Engineer: The target is a flavodoxin-like domain-containing protein from unclassified Chloroflexota, possibly a single domain of it: MSMSNKILVTYASRTGATAGVAEAIAKTLAENGAEVDVYPMQEVFNLTPYHAVIAGSAVQNRQWLPEAMQFIRTHQTELNRKPFAMFLCA

The starting binder is a nanobody, numbered sequentially rather than by an antibody scheme: EVKLVESGGGLVQPGGSLRLSCAASGSISDFIAVGWYRQTPGKQRDLVAEITSLDILSIGDSVKGRFTISRDNTKNTVYLQMNSLKPEDTAVYYCYGRTYENDKYWGQGTQVTVSS

Where does it sit?

Analyst: The structures here are computed, and every effect on binding is a prediction drawn from them, not a measurement. The binder's CDR2 residues Thr52, Ser53 and Leu54 hydrogen-bond to Glu23 on a target helix, as does Tyr100 of CDR3, while Ile32 of CDR1 rests alongside. Binder Ile56, Ser58 and Lys64 reach the target strand running from Glu35 to Pro40. Binder Tyr96, Arg98 and Lys104 gather around target Glu43.

Engineer: What happens with p.Tyr96Pro and p.Asn102Leu in the binder's CDR3?

Analyst: Predicted binding is greatly reduced from the start. Binder Tyr96 hydrogen-bonds to target Glu43, and Asn102 lies against target Pro40. Proline cannot supply that bond and may distort the base of the loop, but the variant has no reliable placement from which to read new contacts.

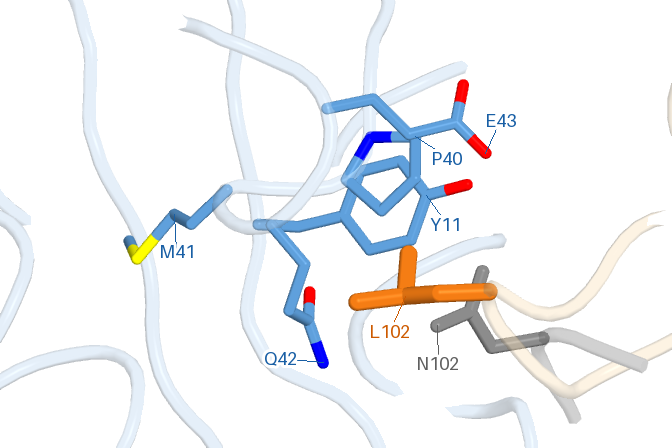
Binder p.Asn102Leu is overlaid on the earlier pose near target Pro40 and Glu43, with the old side chain gray, the new one orange and target residues blue. Here and below, any dashes link polar atoms that lie close in one sampled model; only those that persist from model to model count as bonds in the text.

Engineer: How about p.Ile56Leu with p.Tyr96Gly?

Analyst: This variant is less likely to bind than the start, by the model. Binder Ile56 touches target Ala26, Lys27 and Val38, whereas leucine, branching farther out, keeps only Ala26. Glycine at 96 gives up the hydrogen bond to target Glu43. Either loss could matter.

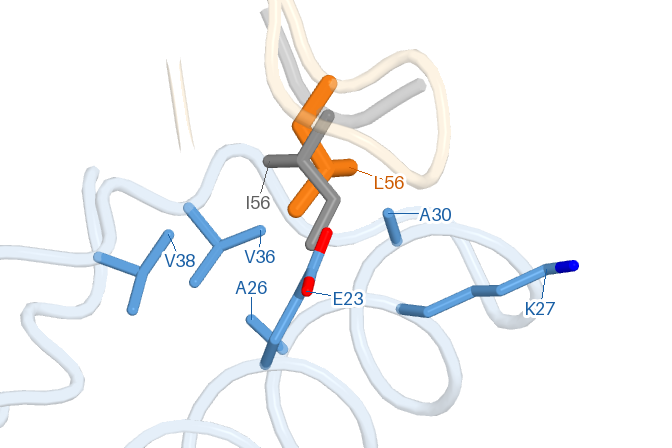
Binder p.Ile56Leu is shown with target Ala26, Lys27 and Val38.

Engineer: And p.Ser58Glu with p.Tyr100Ile?

Analyst: The pair is predicted to weaken binding sharply. Binder Ser58 hydrogen-bonds to target Asp37, and Tyr100 to target Glu23. No dependable pose emerges, but glutamate would plausibly repel the aspartate, and isoleucine has no hydroxyl to offer.

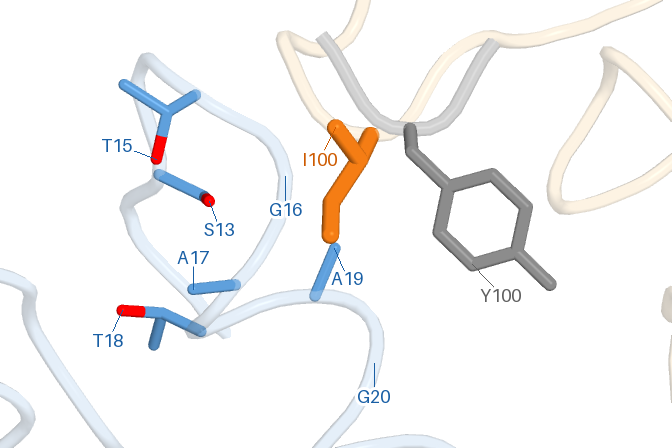
Binder p.Tyr100Ile is overlaid on the earlier pose beside target Gly16, Ala19 and Gly20.

Engineer: What do p.Ile32Phe and p.Ser53Ile do?

Analyst: They make binding far less likely, by the model. Binder Ile32 rests on target Ala19 and Glu23, and Ser53 bonds to that glutamate through both backbone and side chain. The new arrangement is uncertain, though a ring could crowd the helix just as the serine hydroxyl is lost.

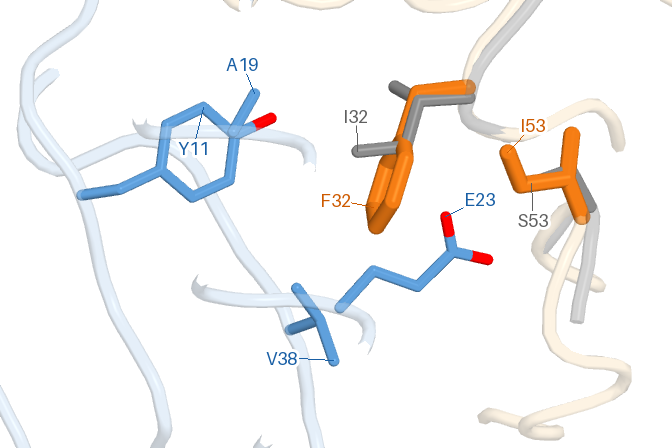
Binder p.Ile32Phe and p.Ser53Ile are overlaid on the earlier pose near target Ala19 and Glu23.

Engineer: What about p.Ile32Leu with p.Tyr96Arg?

Analyst: Predicted binding is improved, making this the best design so far, and both replacements carry forward. Binder Leu32 keeps the contacts with target Ala19 and Glu23, while Arg96 turns the hydrogen bond to target Glu43 into a salt bridge. Elsewhere, binder Tyr100 gains contact with target Gly16, and binder Arg98 loses its own bridge to Glu43. A positive charge suits that acidic spot, but the bridge has in effect changed hands, and neither replacement can take the credit alone.

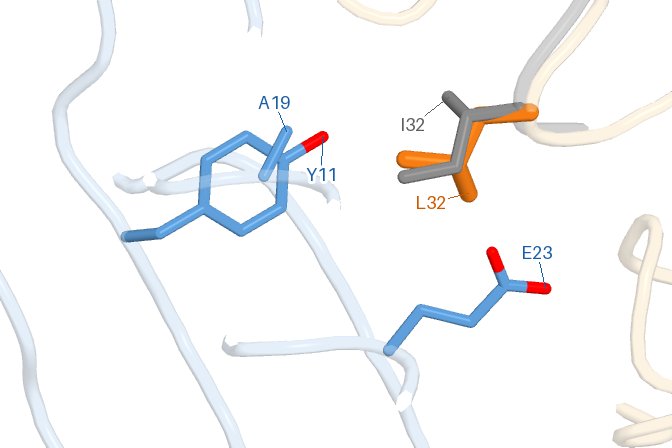
Binder p.Ile32Leu is shown with target Tyr11, Ala19 and Glu23.

Engineer: On that design, what follows from p.Glu50Lys and p.Ile59Gly?

Analyst: Predicted binding falls steeply. Binder Glu50 only grazes target Tyr39, while lysine lies against it and hydrogen-bonds to the backbone of target Val38. Position 59 makes no lasting contact either way. However, the nanobody shifts, separating binder Leu32 from target Glu23, Lys64 from target Glu35, and Arg98 from target Tyr11. The local gain seems to be outweighed by losses across the site.

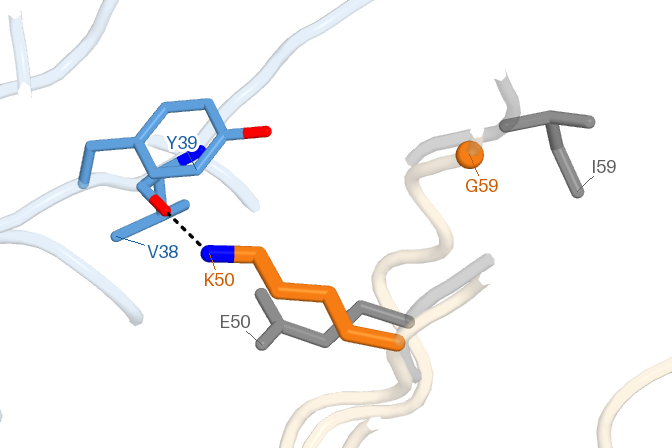
Binder p.Glu50Lys and p.Ile59Gly are shown with target Val38 and Tyr39.

Engineer: How does p.Leu32Phe with p.Arg96Tyr fare?

Analyst: It is much less likely to bind, by the model. It alters both the packing against target Ala19 and Glu23 and the salt bridge to target Glu43, and has no trustworthy pose. Since binder Tyr96 is restored, this is simply the starting nanobody with Phe32. That points to the ring as a problem in itself, perhaps because it is too broad and rigid for the space.

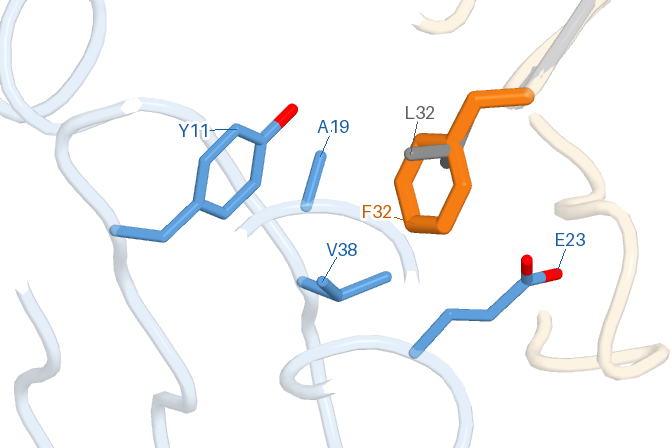
Binder p.Leu32Phe is overlaid on the earlier pose among target Tyr11, Ala19 and Glu23.

Engineer: And p.Ser53Glu with p.Glu101Tyr?

Analyst: Predicted binding is much reduced. In the best design so far, binder Ser53 bonds to target Glu23 and Glu101 touches target Thr15. The variant cannot be placed with confidence, but swapping a hydrogen-bond donor for an acid beside that glutamate is a likely source of repulsion.

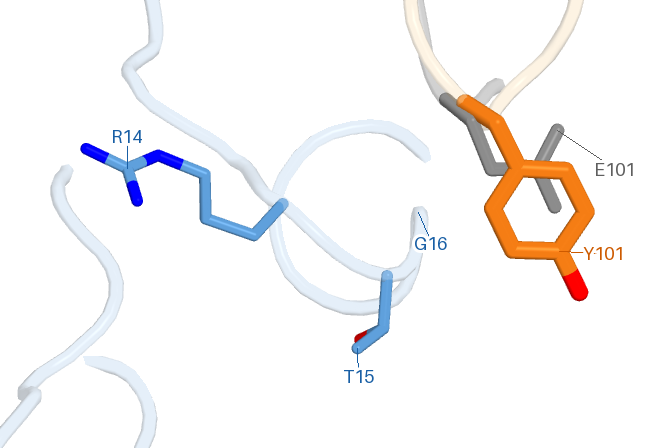
Binder p.Glu101Tyr is overlaid on the earlier pose by target Arg14, Thr15 and Gly16.

Engineer: What if p.Leu32Phe comes with p.Ser53Gly?

Analyst: That is predicted to weaken binding severely. Binder Leu32 and Ser53 both meet target Glu23, and what their replacements touch is unresolved. Phenylalanine may again crowd the helix, while glycine removes a hydroxyl and could loosen CDR2.

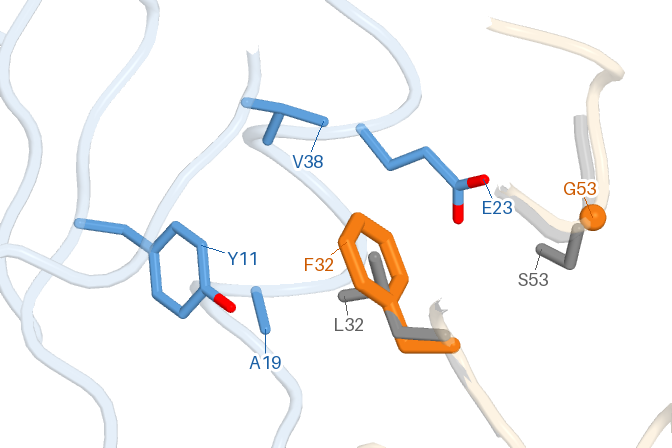
Binder p.Leu32Phe and p.Ser53Gly are overlaid on the earlier pose near target Tyr11, Ala19 and Glu23.

Engineer: What is the effect of p.Arg96Asn with p.Tyr100Trp?

Analyst: Binding becomes far less likely, by the model. Neutral asparagine cannot reproduce the salt bridge from binder Arg96 to target Glu43. Binder Tyr100 lies over target Gly16, Ala19 and Gly20, whose small size lets a ring approach closely, and hydrogen-bonds to target Glu23. Tryptophan may fit less well, though there is no reliable pose to show it.

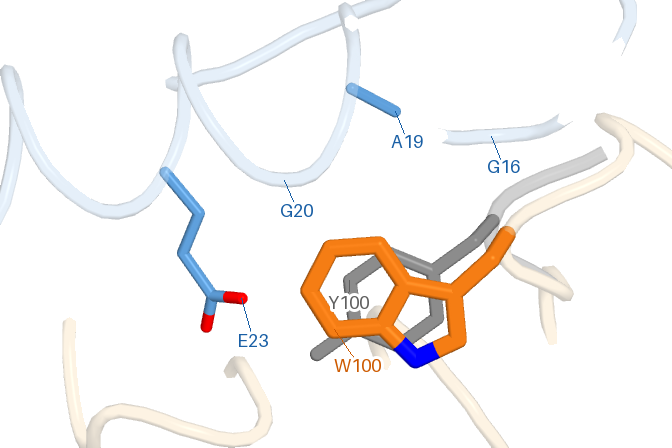
Binder p.Tyr100Trp is overlaid on the earlier pose against target Gly16, Ala19, Gly20 and Glu23.

Engineer: How about p.Ser53Gly and p.Ser58Asp?

Analyst: Predicted binding drops heavily. The binder loses the serine hydroxyls that bond to target Glu23 and Asp37, and its position becomes uncertain. Aspartate at 58, like glutamate earlier, would probably set one negative charge against another.

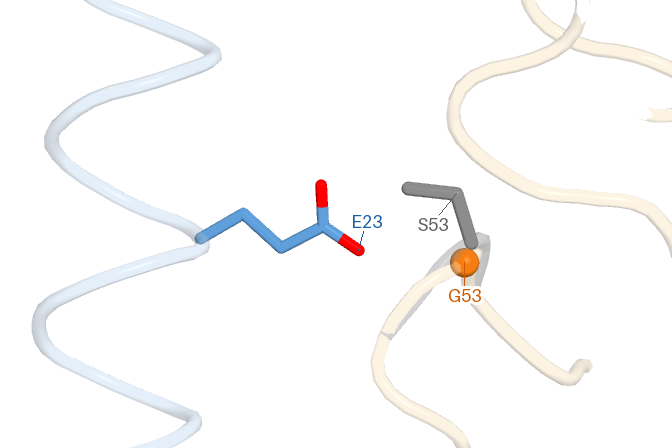
Binder p.Ser53Gly is overlaid on the earlier pose next to target Glu23.

Engineer: And p.Ser58Pro with p.Arg98Glu?

Analyst: Together they are predicted to weaken binding greatly. Binder Arg98 hydrogen-bonds to target Tyr11 and the Val38 backbone, and leans on target Pro40. Glutamate would reverse its charge near target Glu43, and proline at 58 cannot donate a bond to target Asp37. Both explanations are inferences, as no credible complex emerges.

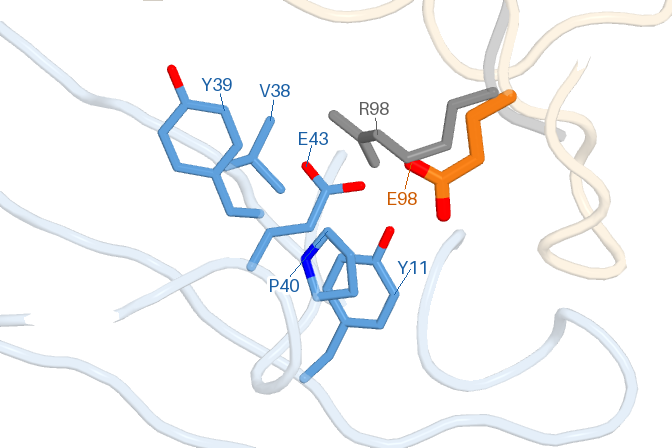
Binder p.Arg98Glu is overlaid on the earlier pose with target Tyr11, Val38, Pro40 and Glu43.

Engineer: What comes of p.Arg98His and p.Tyr100Phe?

Analyst: Predicted binding is far below that of the best design so far. The new contacts are unknown, but histidine probably lacks arginine's reach toward target Tyr11 and Val38. Phenylalanine keeps the ring of binder Tyr100 without the hydroxyl that serves target Glu23.

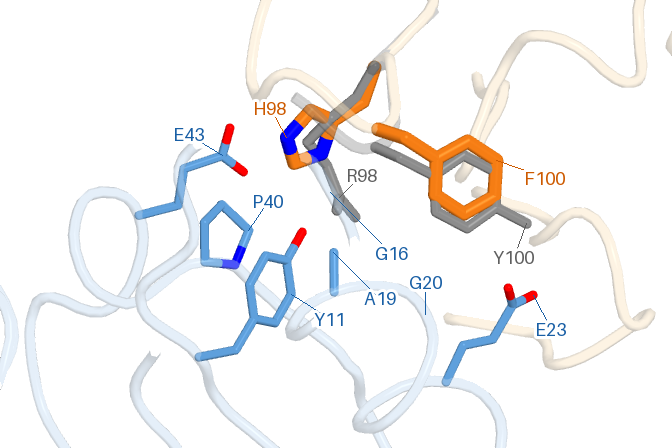
Binder p.Arg98His and p.Tyr100Phe are overlaid on the earlier pose near target Tyr11, Glu23 and Pro40.

Engineer: What about p.Leu32Lys with p.Thr52Asp?

Analyst: By the model, this variant is much less likely to bind. Binder Leu32 and Thr52 both press against target Glu23, and the threonine also hydrogen-bonds to it. Lysine might pair with that glutamate, but no convincing pose supports this. It could instead bury a charge by target Ala19, while aspartate could repel the glutamate.

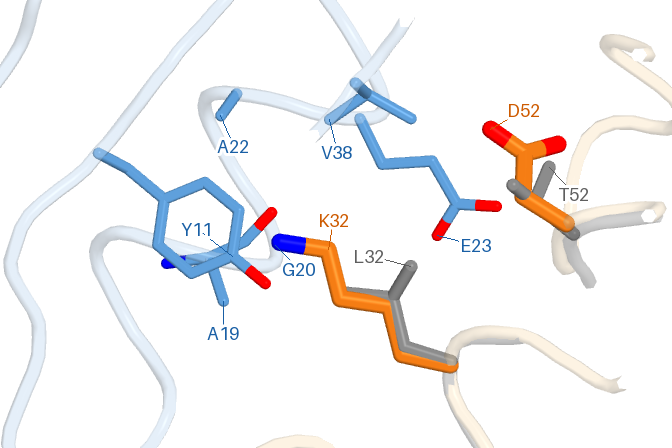
Binder p.Leu32Lys and p.Thr52Asp are overlaid on the earlier pose beside target Ala19 and Glu23.

Engineer: How do p.Arg98Asn and p.Lys104Arg compare?

Analyst: They leave predicted binding strongly reduced. Binder Lys104 forms a salt bridge with target Glu43, which arginine could in principle preserve. Asparagine at 98 looks too short to span target Tyr11, Val38 and Pro40, but the geometry is unsettled and the two effects cannot be separated.

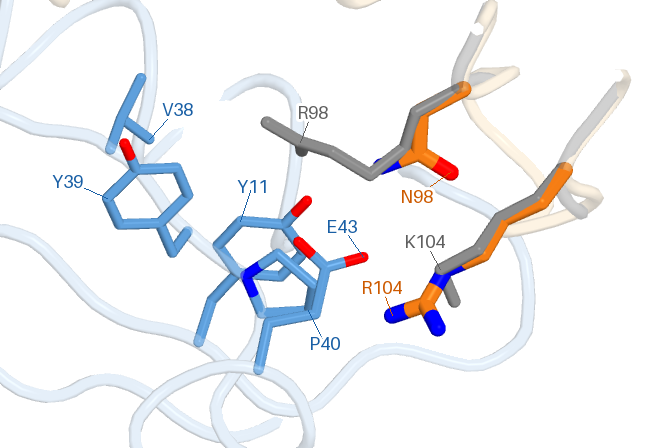
Binder p.Arg98Asn and p.Lys104Arg are overlaid on the earlier pose with target Tyr11, Pro40 and Glu43.

Engineer: And p.Tyr100Trp with p.Glu101Gly?

Analyst: A large loss of binding is predicted. Binder Trp100 still covers target Ala19 and Gly20, but lacks tyrosine's contact with target Gly16 and its hydrogen bond to target Glu23. Glycine at 101 also lets go of target Thr15, so CDR3 holds less of this patch.

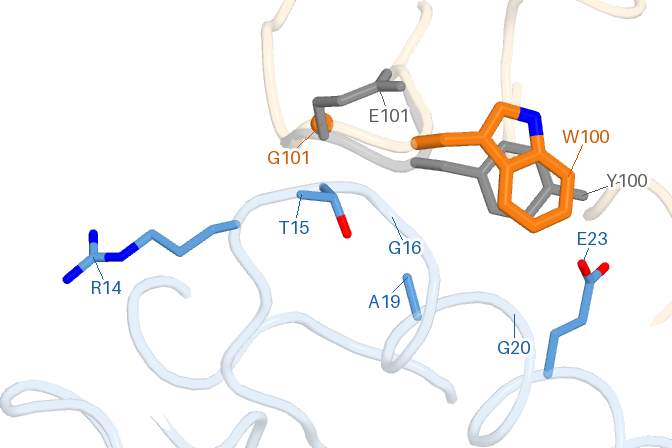
Binder p.Tyr100Trp and p.Glu101Gly are shown with target Thr15, Gly16, Ala19, Gly20 and Glu23.

Engineer: What if p.Tyr100Trp is paired with p.Ile59Tyr?

Analyst: Predicted binding is reduced, though less severely. Binder Trp100 again misses target Gly16 and Glu23. Tyrosine at 59, like isoleucine, has no consistent partner, although binder Leu47 gains contact with target Tyr39. Keeping binder Glu101 may soften the loss, but the change at 59 clouds that comparison.

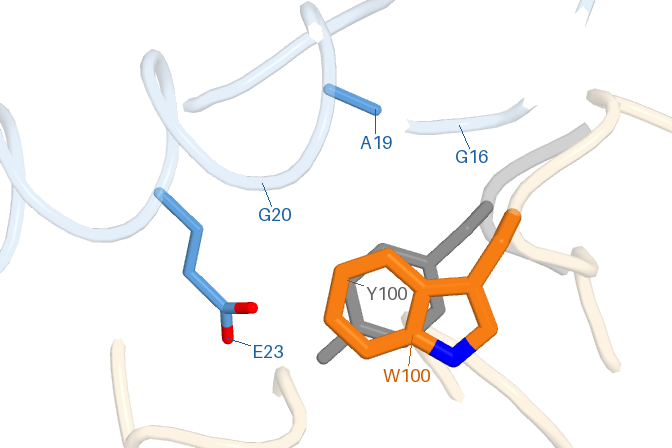
Binder p.Tyr100Trp is shown with target Gly16, Ala19, Gly20 and Glu23.

Engineer: What do p.Leu32Met and p.Asn102Asp do?

Analyst: They are predicted to strengthen binding, and both carry forward in the new best design so far. Binder Met32 retains target Ala19 and Glu23 and also reaches target Tyr11, plausibly because its unbranched chain can bend into the gap. Binder Tyr100 now rests against Glu23 as well. Binder Asp102 keeps asparagine's contact with target Pro40 but brings a like charge near target Glu43, so its contacts explain no gain. It may merely be tolerated.

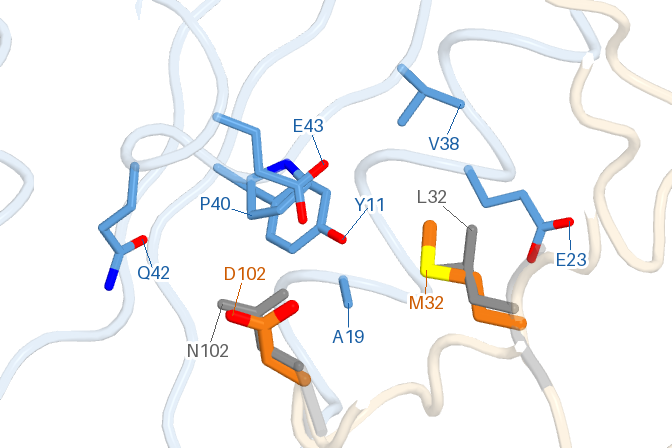
Binder p.Leu32Met and p.Asn102Asp are shown with target Tyr11, Ala19, Glu23, Pro40 and Glu43.

Engineer: From there, what about p.Ser53Ala with p.Arg98Leu?

Analyst: Binding is far less likely, by the model. Binder Ser53 bonds to target Glu23, while Arg98 at this stage bonds to target Tyr11 and touches target Pro40. Neither nonpolar side chain can form those hydrogen bonds, which may be why the variant finds no dependable placement.

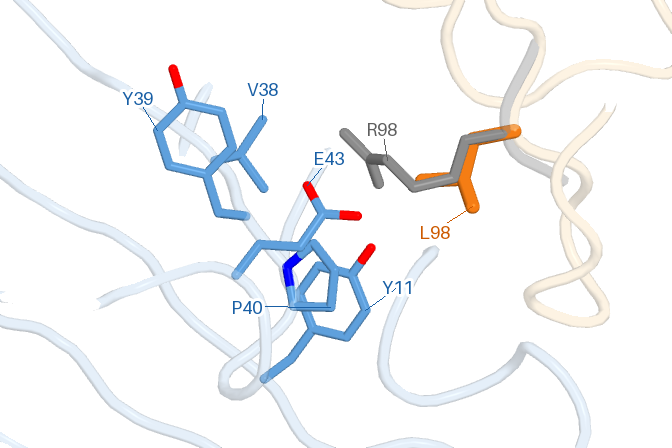
Binder p.Arg98Leu is overlaid on the earlier pose near target Tyr11 and Pro40.

Engineer: Which design is best overall?

Analyst: The one carrying p.Ile32Met, p.Tyr96Arg and p.Asn102Asp relative to the start. Its predicted binding is greatly improved over the starting nanobody, with moderate confidence in the modelled interface. Its sequence is: EVKLVESGGGLVQPGGSLRLSCAASGSISDFMAVGWYRQTPGKQRDLVAEITSLDILSIGDSVKGRFTISRDNTKNTVYLQMNSLKPEDTAVYYCRGRTYEDDKYWGQGTQVTVSS

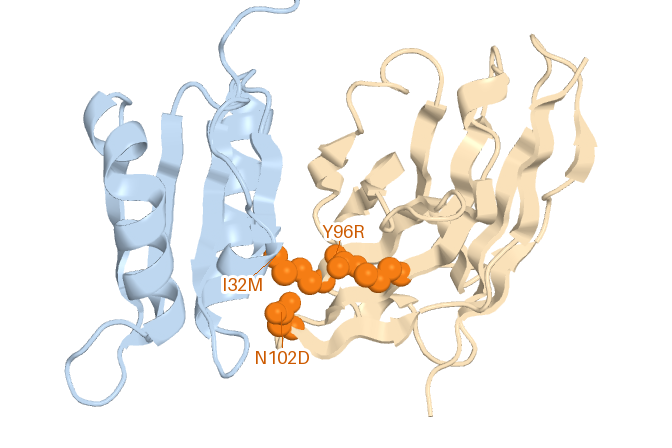
The whole final complex is shown with the target pale blue, the binder pale orange and the side chains that differ from the start as orange spheres.

Engineer: So what does this target want from a binder?

Analyst: The predictions favor surrounding target Glu23 with hydrogen-bond donors: binder Thr52, Ser53, Tyr100 and the backbone of Leu54. Beside them, binder position 32 suits a nonaromatic hydrophobic side chain, with methionine touching the most of the target, and Ile56 spans helix and strand. Along that strand, binder Ser58 pairs with target Asp37, and binder Lys64 with target Glu35. In CDR3 they favor long, positive side chains, with Arg96 and Lys104 at target Glu43 and Arg98 reaching target Tyr11 and Pro40.

They disfavor phenylalanine at binder position 32 most clearly. Predicted binding also falls in variants with lysine at 32, acids at 52, 53 or 58, proline, glycine or asparagine at 96, or any of the tried replacements of Ser53, Arg98 or Tyr100. Because the replacements come in pairs, those warnings are less certain for any single position.